# Shaping an antibody against an Exodeoxyribonuclease X-like domain

Our target is the Exodeoxyribonuclease X-like C-terminal domain-containing protein from a Chloroflexota bacterium.

Target sequence: MPSLEEAQGREIAFGRFHGHTLGEIASFEPSYIDWLAQTISRDPDLVAAARVIQADLDARGVQRRPRPPLR

Starting antibody Fv, numbered sequentially along each chain: VH: QVQLVQSGAEVKKPGASVKVSCKASGYTFTEYTIHWVRQAPGQGLEWMGTINPENGKANYAQKFQGRVSMTRDTSTSTVYMELSSLRYEDTAVYYCARPMDYSDSSSFPATEFALAYWGQGTLVTVSS VL: QSVLTQPASVSGSPGQSITISCTGTSSDGVDLDFVSWYQQHPGKAPKLMIYEVSKRPSGVSSRFSGSKSGNTASLTISGLQAEDEADYYCFSFASSTSFVFGGGTKLTVL

Modelled complex:
């Protein structure tokens, strides 16, 4: 399991947050972390990093909800 | 309405480079990635890579690593795909494409993987 | 293998149902939970028909449906019509760094 610091520093290479770190994503769209942890089952290292951050968000009581429509 | 308008057809010699543009309109340019996809005559679709216009970060298919560069200009809402060291087999129609609107799915992040809007295509012919 | 495998061609008669398969491997990180399907008529850009396995974008006929079982996704076209004659491609996320199209399937309506 990566440390929280290692997980937060991991950069994502796909999707709308391509080029952002998981720590940045957790700050501005924390529900995306939940989606990564549950849904991207084919990349176990990414899932492990997302779950570390997810646990931190849970421990800090961060409320999560789907991203609202952008239009 | 979302529109992707590409630059015109190009004829290039082997070894040259080509830079195709894709001008976006009808939405917030920096909020959606742009994919580049090509299709050689009589062949299937081939994914080349993607760029995030917000930060300029790109991710390329392994086949094109080292020959392709994707950039953007936020002031003109335009993305670019440059392919260098052209070969005859690079003759193809090159498309830019954007994912479907995030508001159209209960699985919001998964819509990133569905290409709903396509440019008209740019024919690049590599010929001596 | 990282390539999505589709049959090269399929055919059917007007009014029939046909199914086009798209098979990947889990060892290459292919995740068919995000598969999308595209229709392409000659000389035109592809059109999104199905996303996220089975969902239809607005404006796409309910004659088009999608499903998945194991490492195979399927596009089914019911009530086949002449206008359905086209090339069909599956598209999927493949590992954390790439996407891939299937090789394409030519549908002929006889």
């Amino acid at each position: 399991m990566p440390s929280l610091e290692e997980a937060q520093g991991r950069e994502i290479a796909f999707g709308r947050f391509h080029g952002h770190t998981l720590g940045e994503i957790a700050s501005f769209e924390p529900s995306y972390i939940d989606w990564l942890a549950q849904t991207i089952s084919r990349d176990p290292d990414l899932v492990a990093a997302a779950r570390v951050i997810q646990a931190d968000l849970d421990a800090r009581g961060v409320q999560r909800r789907p991203r609202p429509p952008l239009r | 309405q979302v529109q992707l308008v590409q630059s015109g057809a190009e004829v290039k010699k082997p070894g040259a480079s080509v830079k195709v543009s894709c001008k976006a309109s009808g939405y917030t340019f920096t909020e959606y990635t742009i994919h580049w996809v090509r299709q050689a005559p009589g062949q299937g679709l081939e994914w080349m890579g993607t760029i995030n216009p917000e930060n300029g970060k790109a991710n390329y298919a392994q086949k094109f690593q080292g020959r392709v560069s994707m950039t953007r200009d936020t002031s003109t809402s335009t993305v670019y795909m440059e392919l260098s060291s052209l070969r005859y087999e690079d003759t193809a129609v090159y498309y830019c494409a954007r994912p479907m609107d995030y508001s159209d799915s209960s699985s919001f992040p998964a819509t990133e993987f569905a290409l709903a809007y396509w440019g008209q295509g740019t024919l690049v012919t590599v010929s001596s | 293998q990282s390539v999505l495998t589709q049959p090269a061609s399929v055919s059917g008669s007007p009014g029939q149902s046909i199914t086009i398969s798209c098979t990947g491997t889990s060892s290459d990180g292919v995740d068919l939970d995000f598969v999308s399907w595209y229709q392409q008529h000659p000389g035109k850009a592809p059109k999104l028909m199905i996303y996220e396995v089975s969902k239809r974008p607005s404006g796409v006929s309910s004659r088009f449906s999608g499903s998945k079982s194991g490492n195979t996704a399927s596009l089914t076209i019911s009530g086949l019509q002449a206008e359905d004659e086209a090339d069909y491609y599956c598209f999927s996320f493949a590992s954390s760094t790439s996407f891939v199209f299937g090789g394409g399937t030519k549908l002929t309506v006889l």

Every structure and binding outcome here is a computational estimate, and none has been measured.

## Heavy CDR-H2 and its neighbour

We begin with heavy T33S+E54Y+N55H, and predicted affinity turns out lower. In the starting antibody, heavy Glu54 hydrogen-bonds to target His20, heavy Asn55 bonds to the backbone of target His18, and heavy Thr33 grazes target Gly15. The variant cannot be placed reliably. Bulkier rings may disrupt those bonds, but we cannot single out one substitution. The start remains our working design.

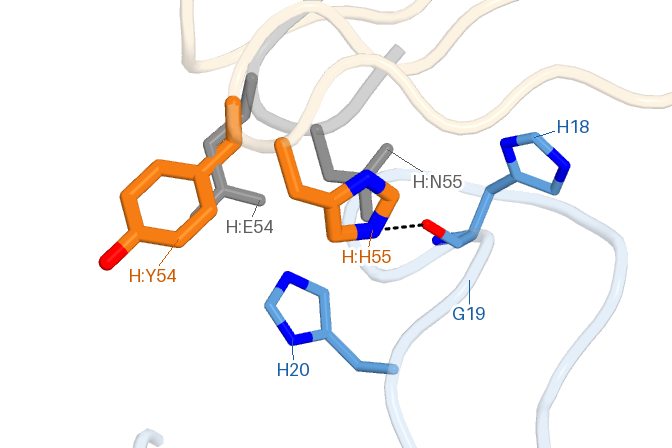
Heavy N55H+E54Y beside target His18, Gly19 and His20, with old side chains gray, new ones orange and target residues blue. The close-ups each come from a single predicted structure, whose polar contacts are dashed; a bond that most other predictions lack is treated as absent in the text.

## Light CDR-L1 and heavy CDR-H3

For light D31E, the model expects binding to hold. Light Asp31 rests against target Arg42. Glutamate, one methylene longer, keeps that contact and hydrogen-bonds to target Ser41 and the backbones of Ser41 and Arg42. These bonds bring no clear benefit, perhaps because ordering and desolvating the side chain has a cost. We keep aspartate.

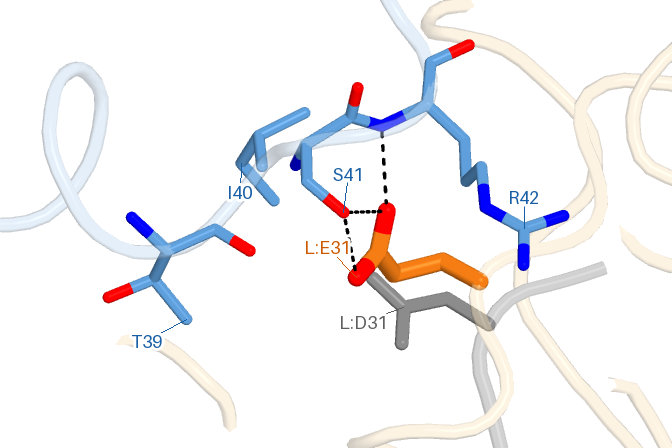
Light D31E with target Thr39, Ile40, Ser41 and Arg42.

Given heavy S106K+P109T, the variant is expected to bind better than the working design. Heavy Ser106 has no stable partner, whereas the lysine brushes target Arg65. Heavy Pro109 lies against target Tyr32 and Trp35, whereas the threonine only skims Trp35. Meanwhile, the backbone of heavy Phe108 gains a hydrogen bond to target Trp35, so removing the proline may let the loop settle differently. We carry both substitutions forward.

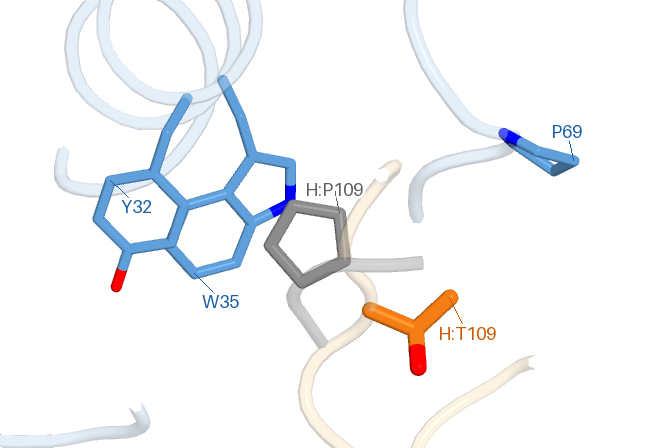
Heavy P109T with target Tyr32, Trp35 and Pro69.

## Polar positions around the interface

With heavy K57Y, the predicted binding outlook is strongly negative. Heavy Lys57 forms a salt bridge with target Glu11 and leans on target Gly19. Tyrosine cannot supply that positive charge, which may be why no dependable pose emerges. Lysine stays.

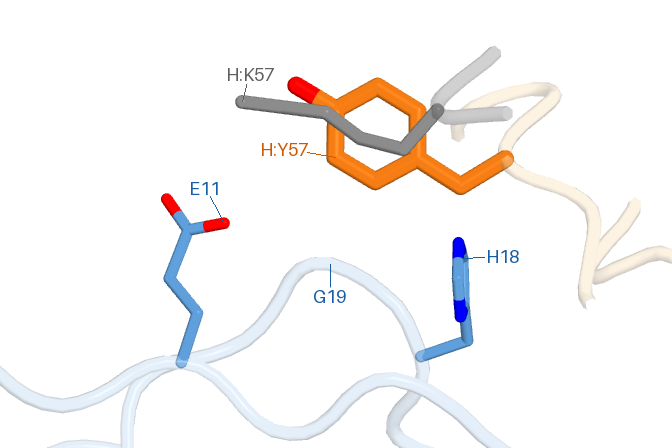
Heavy K57Y with target Glu11, His18 and Gly19.

After heavy S107K + light T97I, modelled binding deteriorates. Heavy Ser107 sits against target Pro68, while the lysine bonds through its backbone to target Arg42. Light Thr97 has a faint contact with target Ala13, and the isoleucine has no lasting partner. The whole pose differs, so these local contacts cannot tell us which substitution is responsible. We take neither.

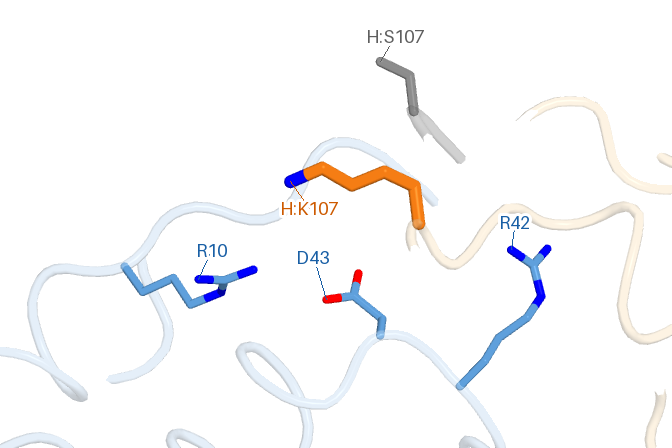
Heavy S107K with target Arg10, Arg42 and Asp43, the old binder laid onto the new pose.

Following heavy N59D + light F34N, predicted affinity turns out much lower. Heavy Asn59 touches target Ala13 and bonds to its backbone, and light Phe34 covers target Thr39 and Ile40. The variant has no trustworthy pose. Aspartate lacks the amide's hydrogen-bond donor and asparagine lacks the ring's nonpolar surface, so either loss could matter. The working design stands.

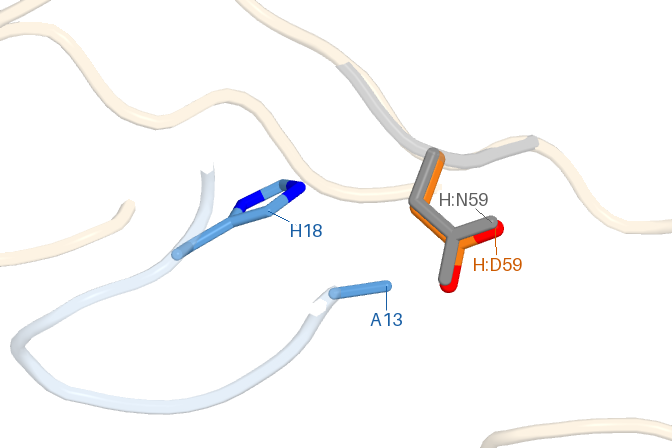
Heavy N59D with target Ala13 and His18, the variant laid onto the earlier design's pose.

For light V30R+D33G, the model expects binding to fall sharply. Light Val30 only just reaches target Arg42, light Asp33 has no regular contact, and the variant's placement is uncertain, so contacts explain little. The new arginine might repel target Arg42, or glycine might loosen the loop. We drop both.

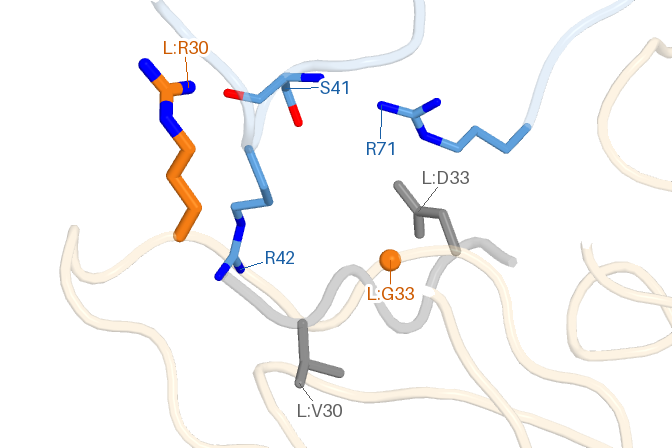
Light V30R+D33G with target Ser41, Arg42 and Arg71, the variant laid onto the earlier design's pose.

## CDR-L1 and the two CDR3 loops

Given light D31E+F99Y, the design is expected to surpass the working design in binding. Where light Asp31 meets only target Arg42, glutamate lies along target Ile40, Ser41 and Arg42 and makes the hydrogen bonds we saw earlier. Light Tyr99 preserves phenylalanine's contact with target Phe14 and adds a bond to the backbone of target Gly15, although heavy Phe113 loses touch with target Ile40. Since light D31E alone looks neutral in the starting antibody, the gain plausibly comes from tyrosine or the combination. Both go forward.

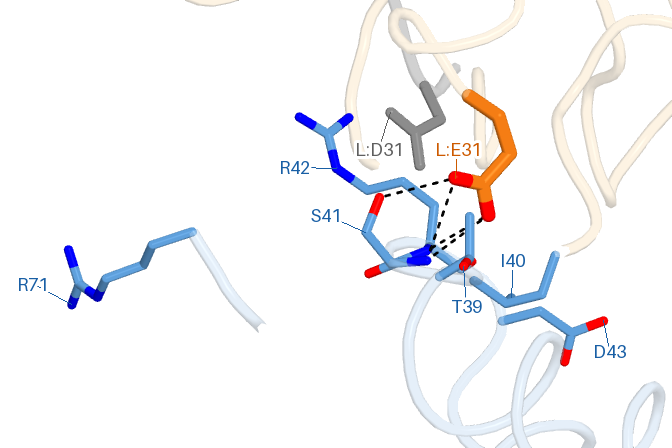
Light D31E with target Thr39 through Asp43, and Arg71.

With the reversion heavy K106S, the computed binding outlook is likely neutral. Heavy Lys106 presses against target Arg65, bringing like charges together, while serine hardly reaches it. Elsewhere, heavy Asn59 gains contact with target Ala13, light Phe34 meets target Trp35, and the heavy Phe108 backbone bonds to target Arg67. Lysine seems dispensable, which suggests that heavy P109T drives the earlier gain. With no clear advantage to serine, lysine remains.

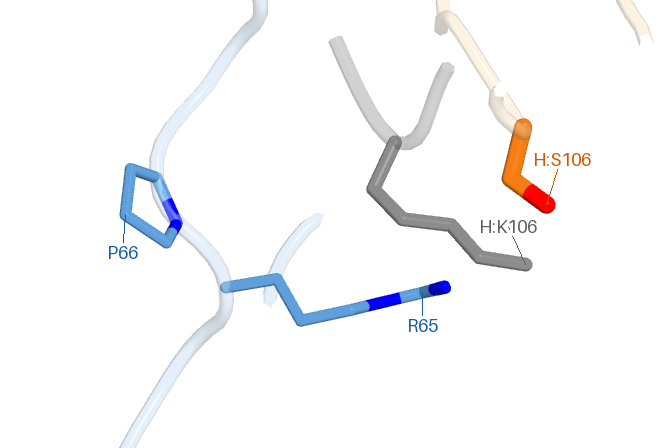
Heavy K106S with target Arg65 and Pro66.

After heavy K106S+E112D + light E31D, predicted binding weakens. Heavy Ser106 trades the lysine's contact with target Arg65 for a slight touch on target Pro68. Heavy Glu112 hydrogen-bonds to target Tyr32 and the Arg16 backbone, but aspartate keeps only the contact with target Gly15. Light Asp31 also loses its bonds, retaining just target Arg42. Heavy Phe108 leaves target Arg16, while light Thr97 meets target Ala13.

The shorter acids apparently lack reach. Heavy E112D is the main suspect, since the other exchanges look neutral singly, but it is not isolated here. We keep the working design.

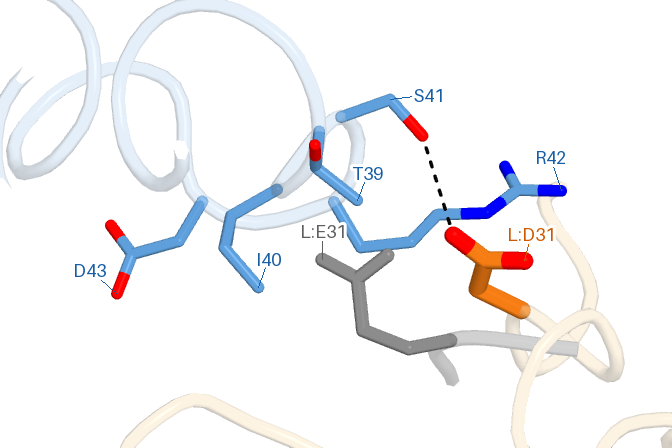
Light E31D with target Thr39, Ile40, Ser41, Arg42 and Asp43.

## The target loop from Phe14 to His20

Following light F93L, computed affinity turns out higher. Both side chains sit against target Phe14, and with leucine in place, light Ser96 reaches that ring too. A smaller hydrophobic residue may let the loop close around it more snugly. Leucine joins the working design.

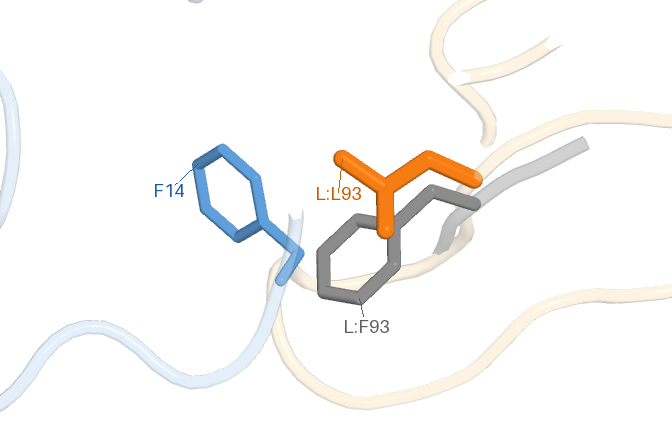
Light F93L with target Phe14.

For heavy N52R, the model expects binding to fall steeply. Heavy Asn52 rests on target His18 and bonds to its backbone. Arginine instead bonds to target His20 and the Arg16 backbone, lying across target Phe17 and His18, while heavy Glu54 loses its bond to target His20. The long side chain seems to displace a better-fitting polar network. We retain asparagine.

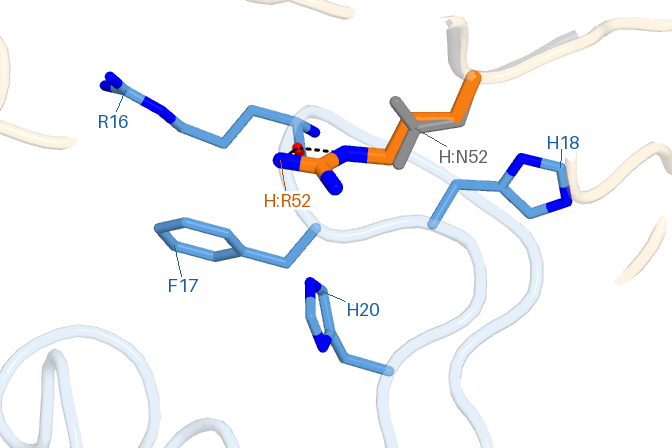
Heavy N52R with target Arg16, Phe17, His18 and His20.

## Around target Arg42 and Gly15

Given light S26D, the variant is expected to bind about as well as the working design. Serine scarcely meets target Arg42, whereas aspartate forms a salt bridge with it. Competition from water may cancel the benefit. We stay with serine.

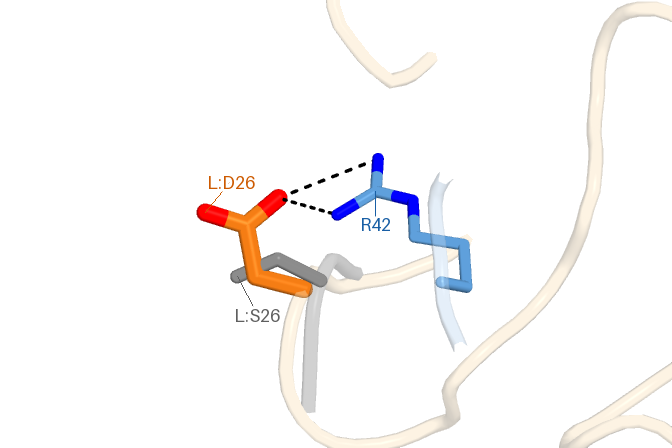
Light S26D with target Arg42.

With heavy M100P + light S26E+S95N, the predicted binding outlook is likely positive. Light Glu26 turns serine's glancing contact with target Arg42 into firmer packing. Light Asn95 grazes target Asp43, where serine has no stable contact. Neither methionine nor proline at heavy 100 steadily engages the target, and heavy Glu112 loses its bond to the target Arg16 backbone. Proline might favor a useful loop shape, but the contacts do not settle the cause. All three go forward.

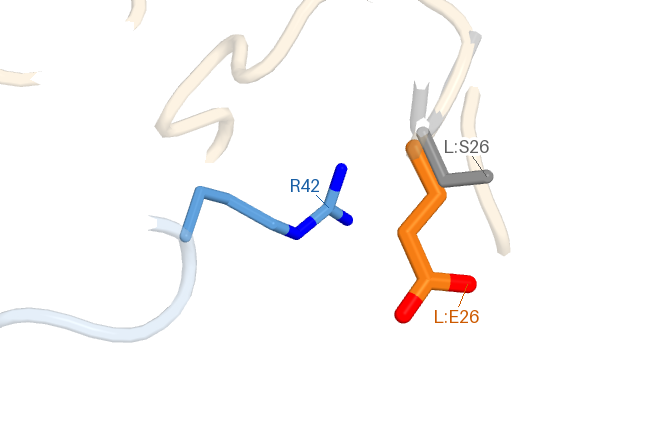
Light S26E with target Arg42.

After heavy T33F + light L93I, modelled binding deteriorates greatly. Heavy Thr33 lightly touches target Gly15 and His18, while phenylalanine presses on target Gly15 and Arg16. Light Ile93, like leucine, contacts target Phe14. Heavy Glu112 regains its bond to the target Arg16 backbone but stops packing against that residue, and light Tyr99 loses its bond to target Gly15. The large ring may crowd this loop, though isoleucine's branching could contribute. We keep neither.

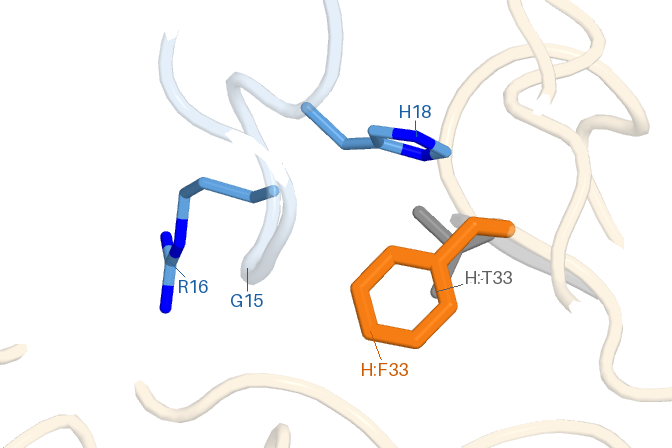
Heavy T33F with target Gly15, Arg16 and His18.

## The whole interface

The best design carries heavy M100P+S106K+P109T and light S26E+D31E+F93L+S95N+F99Y. It is predicted to bind far better than the start, with a confidently modelled interface.

Its sequence: VH: QVQLVQSGAEVKKPGASVKVSCKASGYTFTEYTIHWVRQAPGQGLEWMGTINPENGKANYAQKFQGRVSMTRDTSTSTVYMELSSLRYEDTAVYYCARPPDYSDSKSFTATEFALAYWGQGTLVTVSS VL: QSVLTQPASVSGSPGQSITISCTGTESDGVELDFVSWYQQHPGKAPKLMIYEVSKRPSGVSSRFSGSKSGNTASLTISGLQAEDEADYYCFSLANSTSYVFGGGTKLTVL

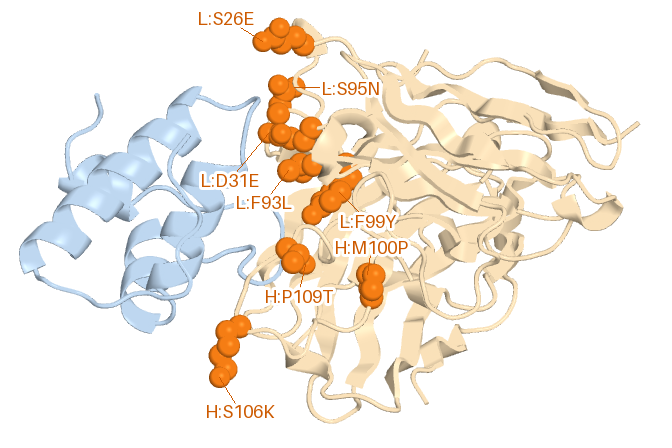
The whole final complex, with the target pale blue, the binder pale orange and side chains that differ from the start as orange spheres.

So what does this target want? Along its Glu11 to His20 loop, the predictions favor retaining a precise polar network: asparagines at heavy 52, 55 and 59 for the target backbone, heavy Glu54 for target His20, and positive heavy Lys57 for target Glu11.

Around target Phe14, they favor a close hydrophobic fit from light Leu93, heavy Phe113 and light Tyr99, which also bonds to target Gly15. Aromatic heavy Phe108 covers target Tyr32 and Trp35, apparently helped by threonine at heavy 109, and light Phe34 covers target Thr39 and Ile40. Glutamates supply reach, from heavy 112 to target Arg16 and Tyr32, and from light 26 and 31 to target Arg42.

The predictions argue against arginine at heavy 52 and tyrosine at heavy 57. More tentatively, because those substitutions come in groups, they disfavor bulk at heavy 33, a shorter acid at heavy 112, losing the ring at light 34, and positive charge at light 30. An extra hydrogen bond or salt bridge alone need not raise predicted affinity, so preserve the surrounding fit when you add one.